A nanobody against a Trichosporon asahii protein

The surface this nanobody covers is built around two short strands and the loops leading into them, in a chromosome organization and biogenesis-related protein from Trichosporon asahii var. asahii. All the structures and binding outcomes here come from computer prediction, with nothing measured.

The target: MADPSSSGSGPRQLPVNLFTRSDSYAIPQSTYFIPADWRRFQLSELINKVLGHGGDSGVAPVPFDFVVEGEVLRGSLENWVKRHRGDDEETAISIEYMQSVMPPTEAGRWEQEDWVSGISLQRKG

The starting nanobody: QVQLQESGGGLVQAGGSLRLSCAASGSTSSIKLMGWYRQAPGKEREFVATISSGGSTLYADSVKGRFTISRDNAKNTVYLQMNSLKPEDTAVYYCAVSLSLVWNVNGDPDYWGQGTQVTVSS

Here is the predicted structure of the unmutated complex.
């Protein structure tokens, strides 16, 4: 990935289109240019900022997960791009976001399906 | 407060080249992204290119391979080298600046220049 002729030391930018199937977390449609080294955390901060969550708003930030063109995002966007698009691909990347669902205490998997997708999380603390 | 001053527009024959410049002044240390938009008569303003302080670039598909954005951080100046110009490139070109690393293509940048006319004759 690193190229001796690459410009500057700052992060590269990638064009993304962010969407969700949840009407309550939807943001206005647009293409956003964002740093390529962003991961789930920075993407969640962006979505929450656009929604007006956090800070003085009185609404706590929501944790989000991201699916990039059908694949769960586990690392940075640039890692995904390298695996799927190559270095010169600049077509906007379609990213679905959704509220994170915490698994039940164990086994890591809900049969009832997360039963409850969209409902309060499995356990209380 | 950031002020933007554009220059370099003009009339050129199709196939020709022009170089636009935009100098930023004022509170320039907070500038993260500089870029260009354009608006042809009767059309919506469209994104052309952006460049970060670290030199990362992105271009609209319609100009890839023909336009090159560059930036002189010491002078707080962004340039747009436009080659292989076509009549469809005729528009008012606007310099734009964002104080954020996130650039919303359909949003408003934090500051705009006054625009410079580029006319490409066929």
């Amino acid at each position: 990935m690193a190229d001796p002729s690459s410009s500057g030391s700052g992060p590269r930018q990638l064009p993304v289109n962010l969407f969700t199937r949840s009407d309550s977390y939807a943001i206005p449609q647009s293409t956003y240019f964002i740093p390529a080294d962003w991961r789930r955390f920075q993407l969640s901060e962006l979505i929450n900022k656009v929604l007006g969550h956090g800070g003085d708003s009185g609404v706590a930030p929501v944790p989000f997960d991201f699916v990039v063109e059908g694949e769960v995002l586990r690392g940075s966007l640039e890692n995904w791009v390298k695996r799927h698009r190559g270095d010169d691909e600049e077509t906007a990347i379609s990213i679905e976001y959704m509220q994170s669902v915490m698994p039940p205490t164990e086994a890591g998997r809900w049969e009832q399906e997360d039963w409850v997708s969209g409902i309060s999380l499995q356990r209380k603390g | 407060q950031v002020q933007l001053q554009e220059s370099g527009g003009g009339l050129v024959q199709a196939g020709g080249s022009l170089r636009l410049s935009c100098a930023a002044s004022g509170s320039t240390s907070s500038i993260k992204l500089m870029g260009w938009y354009r608006q042809a008569p009767g059309k919506e303003r469209e994104f052309v290119a952006t460049i970060s302080s670290g030199g990362s670039t992105l271009y609209a598909d319609s100009v890839k391979g023909r336009f090159t954005i560059s930036r002189d951080n010491a002078k707080n100046t962004v340039y747009l080298q436009m080659n292989s110009l076509k009549p469809e490139d005729t528009a008012v070109y606007y310099c734009a600046v964002s104080l954020s690393l996130v650039w919303n293509v359909n949003g408003d940048p934090d500051y705009w220049g006054q625009g410079t006319q580029v006319t490409v004759s066929s």

Numbering runs sequentially along each chain, without an antibody scheme. In the starting model, the binder's CDR3 lies along target S30 to P35, with W103 and V105 pairing backbone to backbone with target F33 and T31. CDR2 meets target R12, Q13, P15 and F33. Each variant is made from the baseline, the best design so far, and compared with it. Substitutions are always in the binder.

G55R+L101H+V102P+N106L yields a binder predicted to grip the target far less firmly than the baseline. The model cannot place it reliably. Originally, L101 rests on target P35, V102 on I34, W38 and L46, and N106 hydrogen-bonds to S30, while G55 only grazes G8. Any of these substitutions could be responsible.

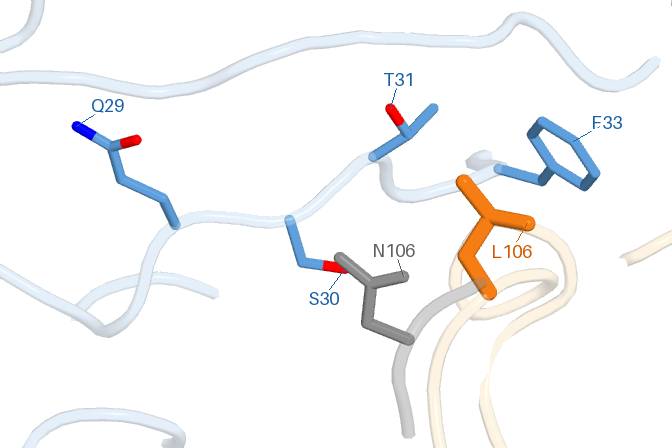
N106L laid onto the earlier pose near target Q29, S30 and T31, with the old side chain gray, the new one orange and the target blue. In every panel, a dashed line is a polar contact in that particular model; a bond that most other predictions lack is treated as absent in the text.

Next is the binder carrying L58W+V102G, which is predicted to underperform the baseline badly. No dependable pose emerges. Tryptophan adds bulk where L58 meets target P15, F33 and E90, and glycine removes the side chain that reaches target W38.

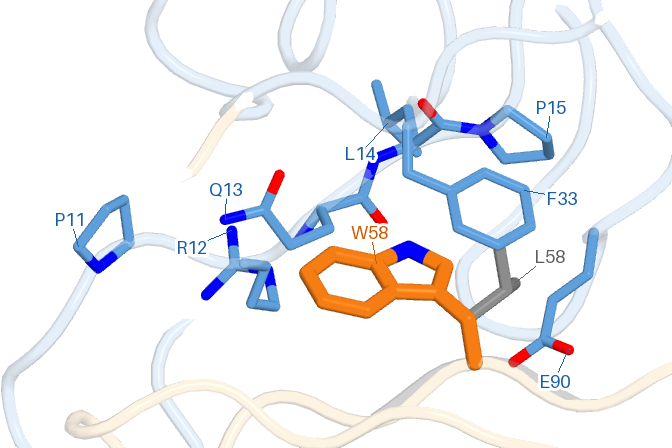
L58W laid onto the earlier pose near target P15, F33 and E90.

For S98D+N104P, the prediction is a large impairment, with the binding mode unresolved. S98 has no steady contact, but N104 hydrogen-bonds to target S30 and leans on Y32. Proline cannot make that side-chain bond and may distort the paired backbone on either side.

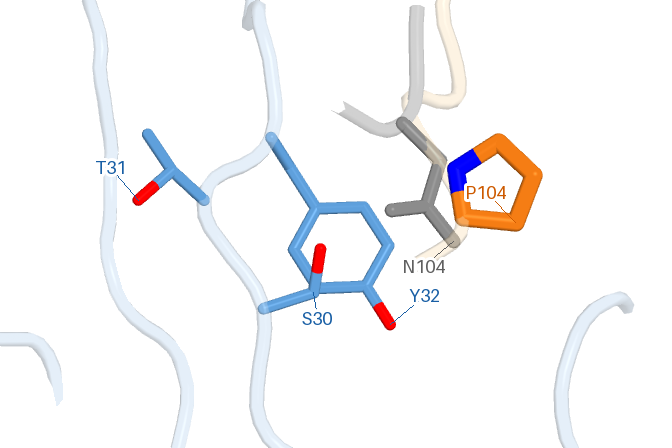
N104P with target S30, T31 and Y32.

S56E+V102I gives a binder expected to hold the target less firmly. E56 touches target R12 and Q13 but loses serine's hydrogen bond to the Q13 backbone. I102 keeps target W38 and loses I34 and L46, so the larger side chain may fit less well. A new backbone hydrogen bond from L101 to target Q13 apparently does not compensate.

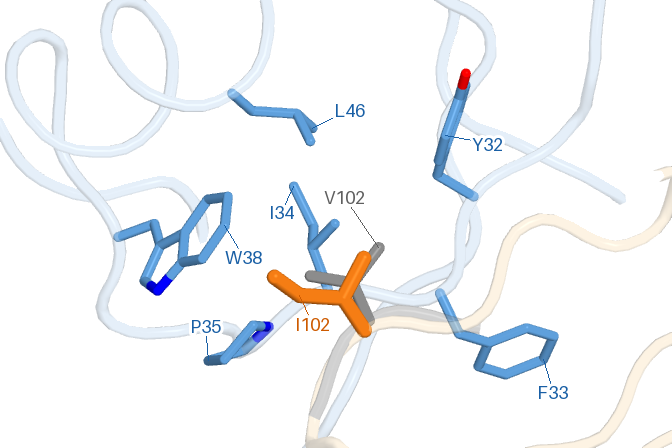
V102I with target I34, W38 and L46.

With S53R+G54S+S98T+N104D, the binder is predicted to outperform the baseline. D104 keeps the asparagine's contacts, S54 now rests against target R12, and R53 and T98 make no steady contact. The pose shifts: L101 gains target P11 and Q13, while V102 loses I34 and N106 loosens its hold on S30. No single substitution can be credited, and all four carry forward.

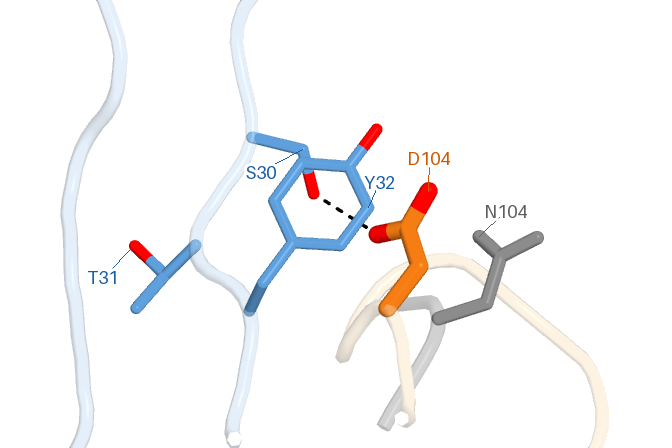
N104D with target S30, T31 and Y32, the old binder laid onto the new pose.

L99N+N106L on this new baseline probably impairs binding severely, and the model finds no convincing placement. L99 has no steady target contact, whereas N106 hydrogen-bonds to target S30, which a leucine side chain cannot do.

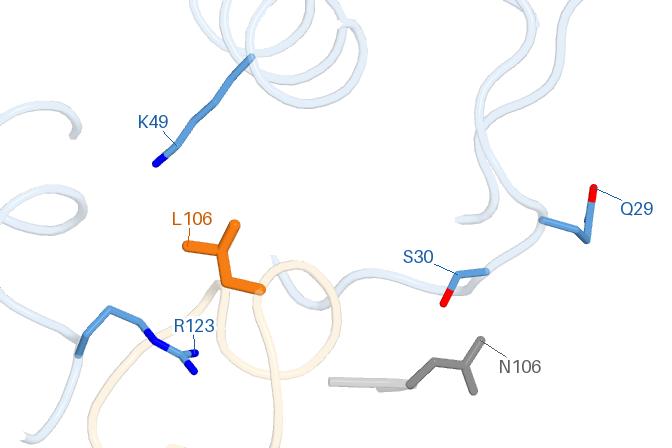
L99N+N106L's leucine at 106, laid onto the earlier pose near target Q29 and S30.

S54W+L101V produces a binder predicted to grip far more weakly. The pose shifts, W54 spreads across target G8 to R12, and N106 gains a hydrogen bond to the target Q29 backbone. The shorter V101 keeps target P35 and its backbone bond to Q13 but stops nestling against P11 and Q13. More contact with the loop seems not to replace that fit.

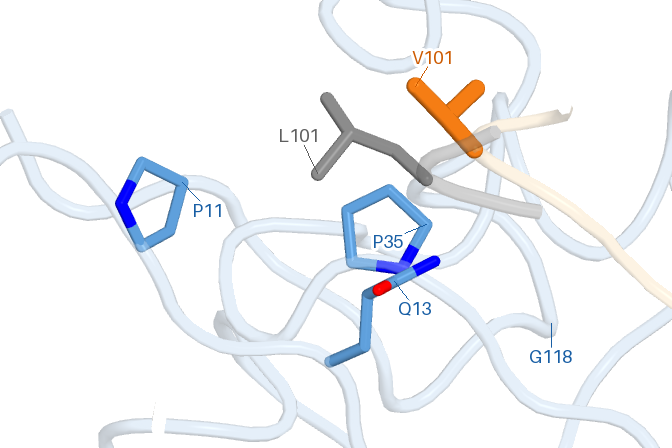
L101V with target P11, Q13 and P35.

Carrying S29T+L33V+S54E+N106V, the binder falls far behind the baseline in predicted binding. Its position is uncertain. In the baseline, binder L33 touches target F33, S54 touches R12, N106 bonds to S30, and S29 merely brushes D3. Valine shortens the first contact and cannot make N106's side-chain bond, though neither effect is isolated.

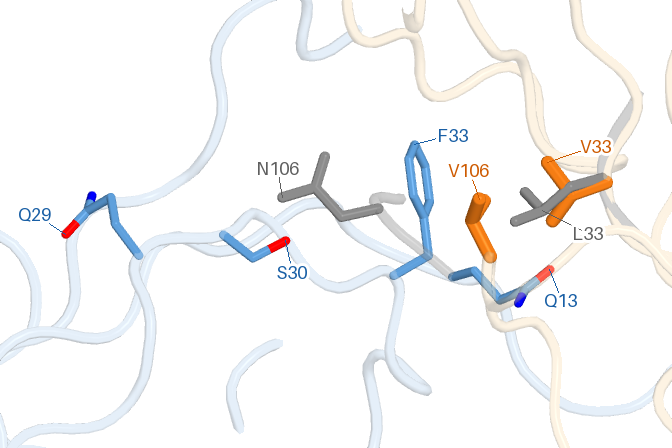
N106V and L33V laid onto the earlier pose near target Q13, S30 and F33.

L101F+V105M is a probable major setback for binding, leaving no trustworthy pose. L101 sits among target P11, Q13 and P35, and V105 lies on T31 and F33. Larger side chains may crowd these sites.

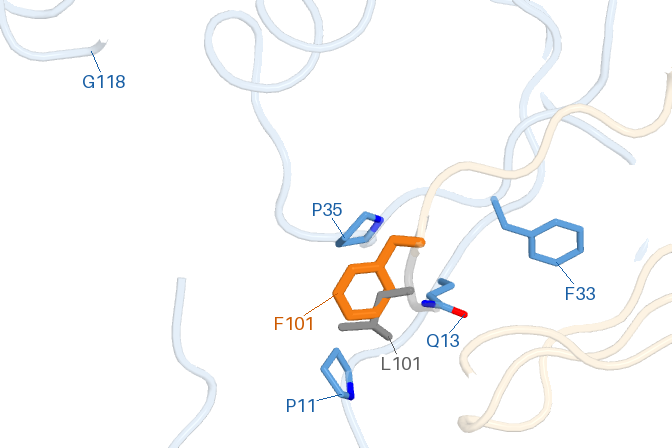
L101F with target P11, Q13 and P35.

L101I+W103F+D104T+V105L yields a much weaker predicted grip, and the model cannot settle on an arrangement. The substitutions look mild, but together they reshape the stretch that pairs with target T31 and F33, along with D104's contacts to S30 and Y32 and L101's to P11 and P35.

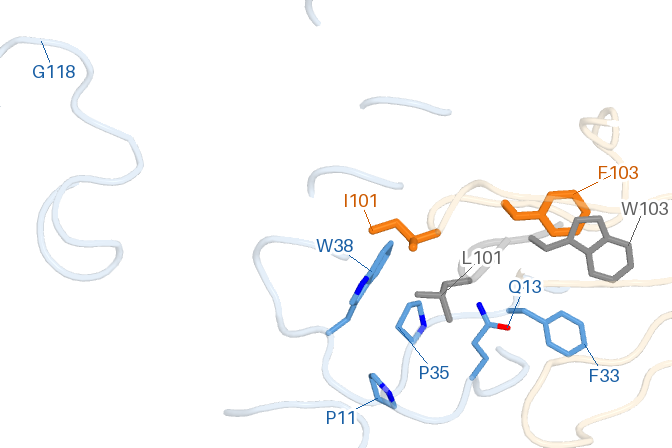
L101I and W103F with target P11, F33, P35 and W38.

The binder with T50S+L99H is expected to bind far worse than the baseline, and it docks unreliably. Serine lacks a methyl group that may help T50 pack against target F33. L99 makes no steady contact, so any effect there could be on the loop's shape.

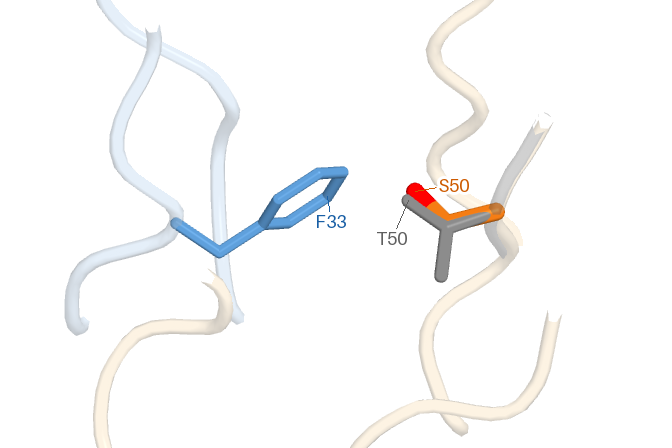
T50S laid onto the earlier pose beside target F33.

For L33K+P109Q, the forecast is a steep loss of binding, without a clear pose. Lysine puts a charge where binder L33 meets the ring of target F33. P109 has no steady contact, though it may stiffen CDR3.

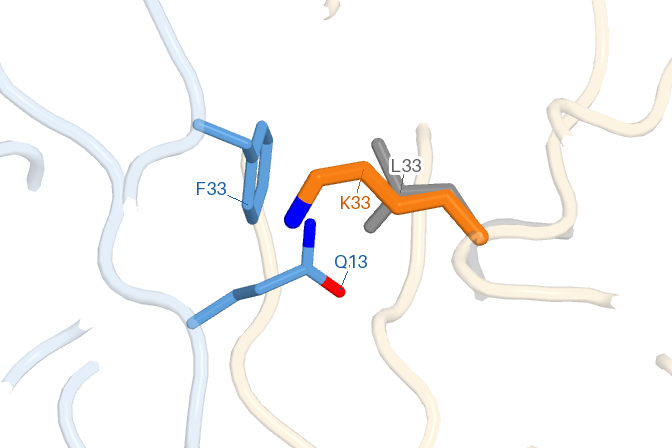
L33K laid onto the earlier pose near target Q13 and F33.

S54Q+T57I gives a binder predicted to grip more firmly. Q54 lies against target R12, as serine does. T57 only skims the target, whereas I57 reaches its E90, and binder L33 gains target Q13. The extra packing may explain the gain, and both substitutions join the baseline.

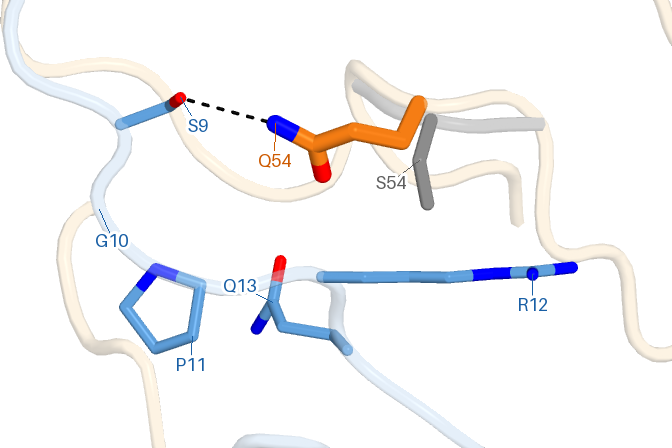
S54Q with target S9 to Q13.

Bearing L58I+D104W, the binder is predicted to trail the baseline by a wide margin, with no well-defined complex. Isoleucine moves the branch of a side chain resting on target T31 and F33. Tryptophan replaces D104's small hydrogen-bonding partner for target S30 with a bulky ring.

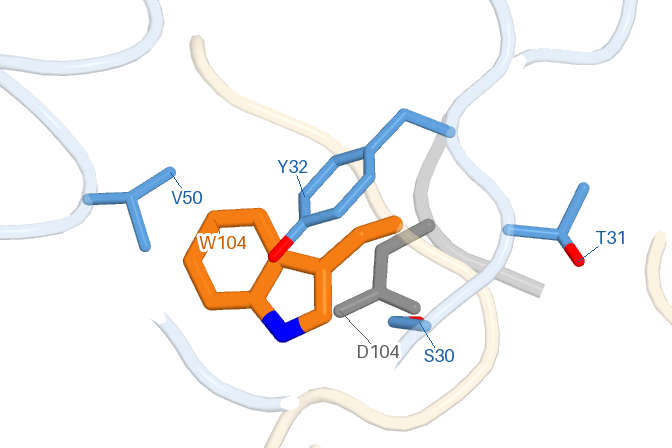
D104W with target S30, T31 and Y32.

Q54G+L58Y is a probable improvement in binding. Y58 keeps target T31 and F33 and adds P15, while the restored G54 trades contact with target R12 for a backbone hydrogen bond to S9. As the pose shifts, S52 gains target Q13 and S56 gains Q13 and F33. L101 loses its packing against Q13, V105 its contact with F33, and N106 its side-chain bond to S30. Closer CDR2 contact plausibly outweighs those losses, and both substitutions are kept.

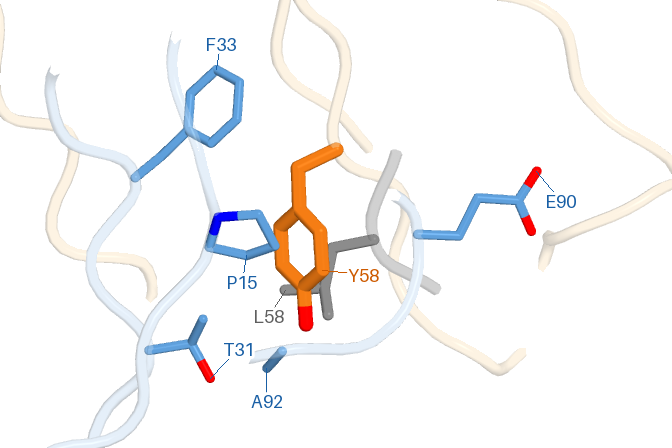
L58Y with target P15, T31 and F33.

Y58W+V102S makes a binder expected to hold on far less firmly, and its pose is unresolved. Tryptophan may overfill Y58's place on target P15, T31 and F33, while serine puts a polar group where V102 meets I34 and W38. Both W58 variants also change V102, so the causes cannot be separated.

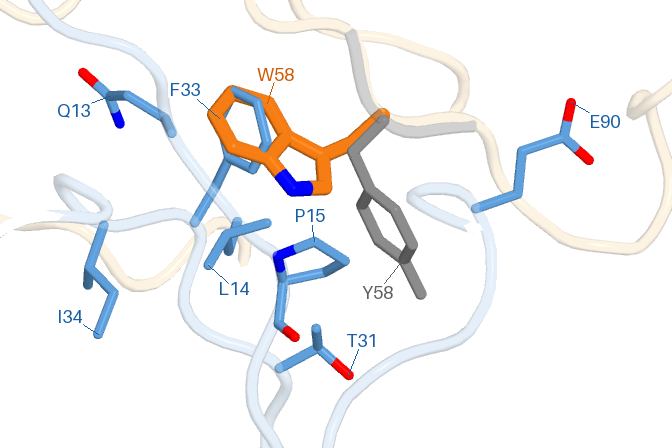
Y58W laid onto the earlier pose near target P15, T31 and F33.

With T50M+S56I, predicted binding drops far below the baseline. M50 still touches target F33, but I56 loses serine's hydrogen bond to the Q13 backbone and scarcely reaches Q13 or F33. The pose shifts and S52 loses Q13 too. As with S56E, the missing bond is a plausible cause.

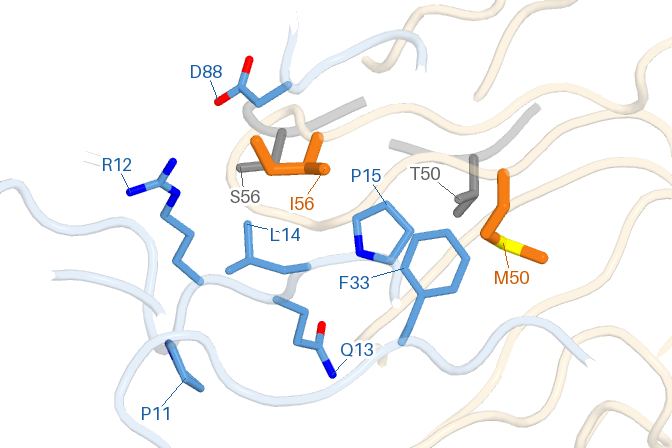
S56I and T50M with target R12, Q13 and F33.

The best design is the baseline reached with Q54G+L58Y. It differs from the start by S53R+T57I+L58Y+S98T+N104D and is predicted to bind far better, with a well-defined interface.

Its sequence: QVQLQESGGGLVQAGGSLRLSCAASGSTSSIKLMGWYRQAPGKEREFVATISRGGSIYYADSVKGRFTISRDNAKNTVYLQMNSLKPEDTAVYYCAVTLSLVWDVNGDPDYWGQGTQVTVSS

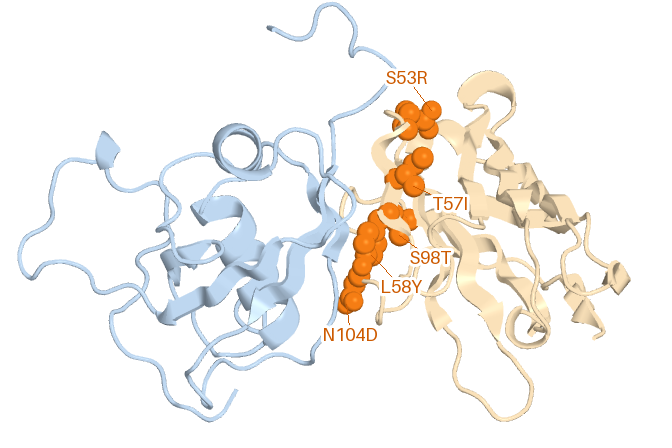
The final complex, with the target pale blue, the binder pale orange and side chains that differ from the start as orange spheres.

The predictions favor a binder that pairs its CDR3 backbone with target T31 and F33 through V105 and W103, and surrounds the F33 ring with L33, T50, S56 and Y58. They favor leucine at 101 for target P11 and P35, and valine at 102 for I34 and W38. Near target S30 they favor small polar side chains, aspartate or asparagine at 104 and asparagine at 106. Serine at 56 supplies a hydrogen bond to the target Q13 backbone, and position 54 accommodates glycine, serine or glutamine.

The changes to avoid appear to be resizing 101 or 102, making 106 hydrophobic, putting proline or tryptophan at 104, replacing S56 with a larger residue, and adding charge beside target F33. Every variant changes several residues at once, so these preferences remain inferences.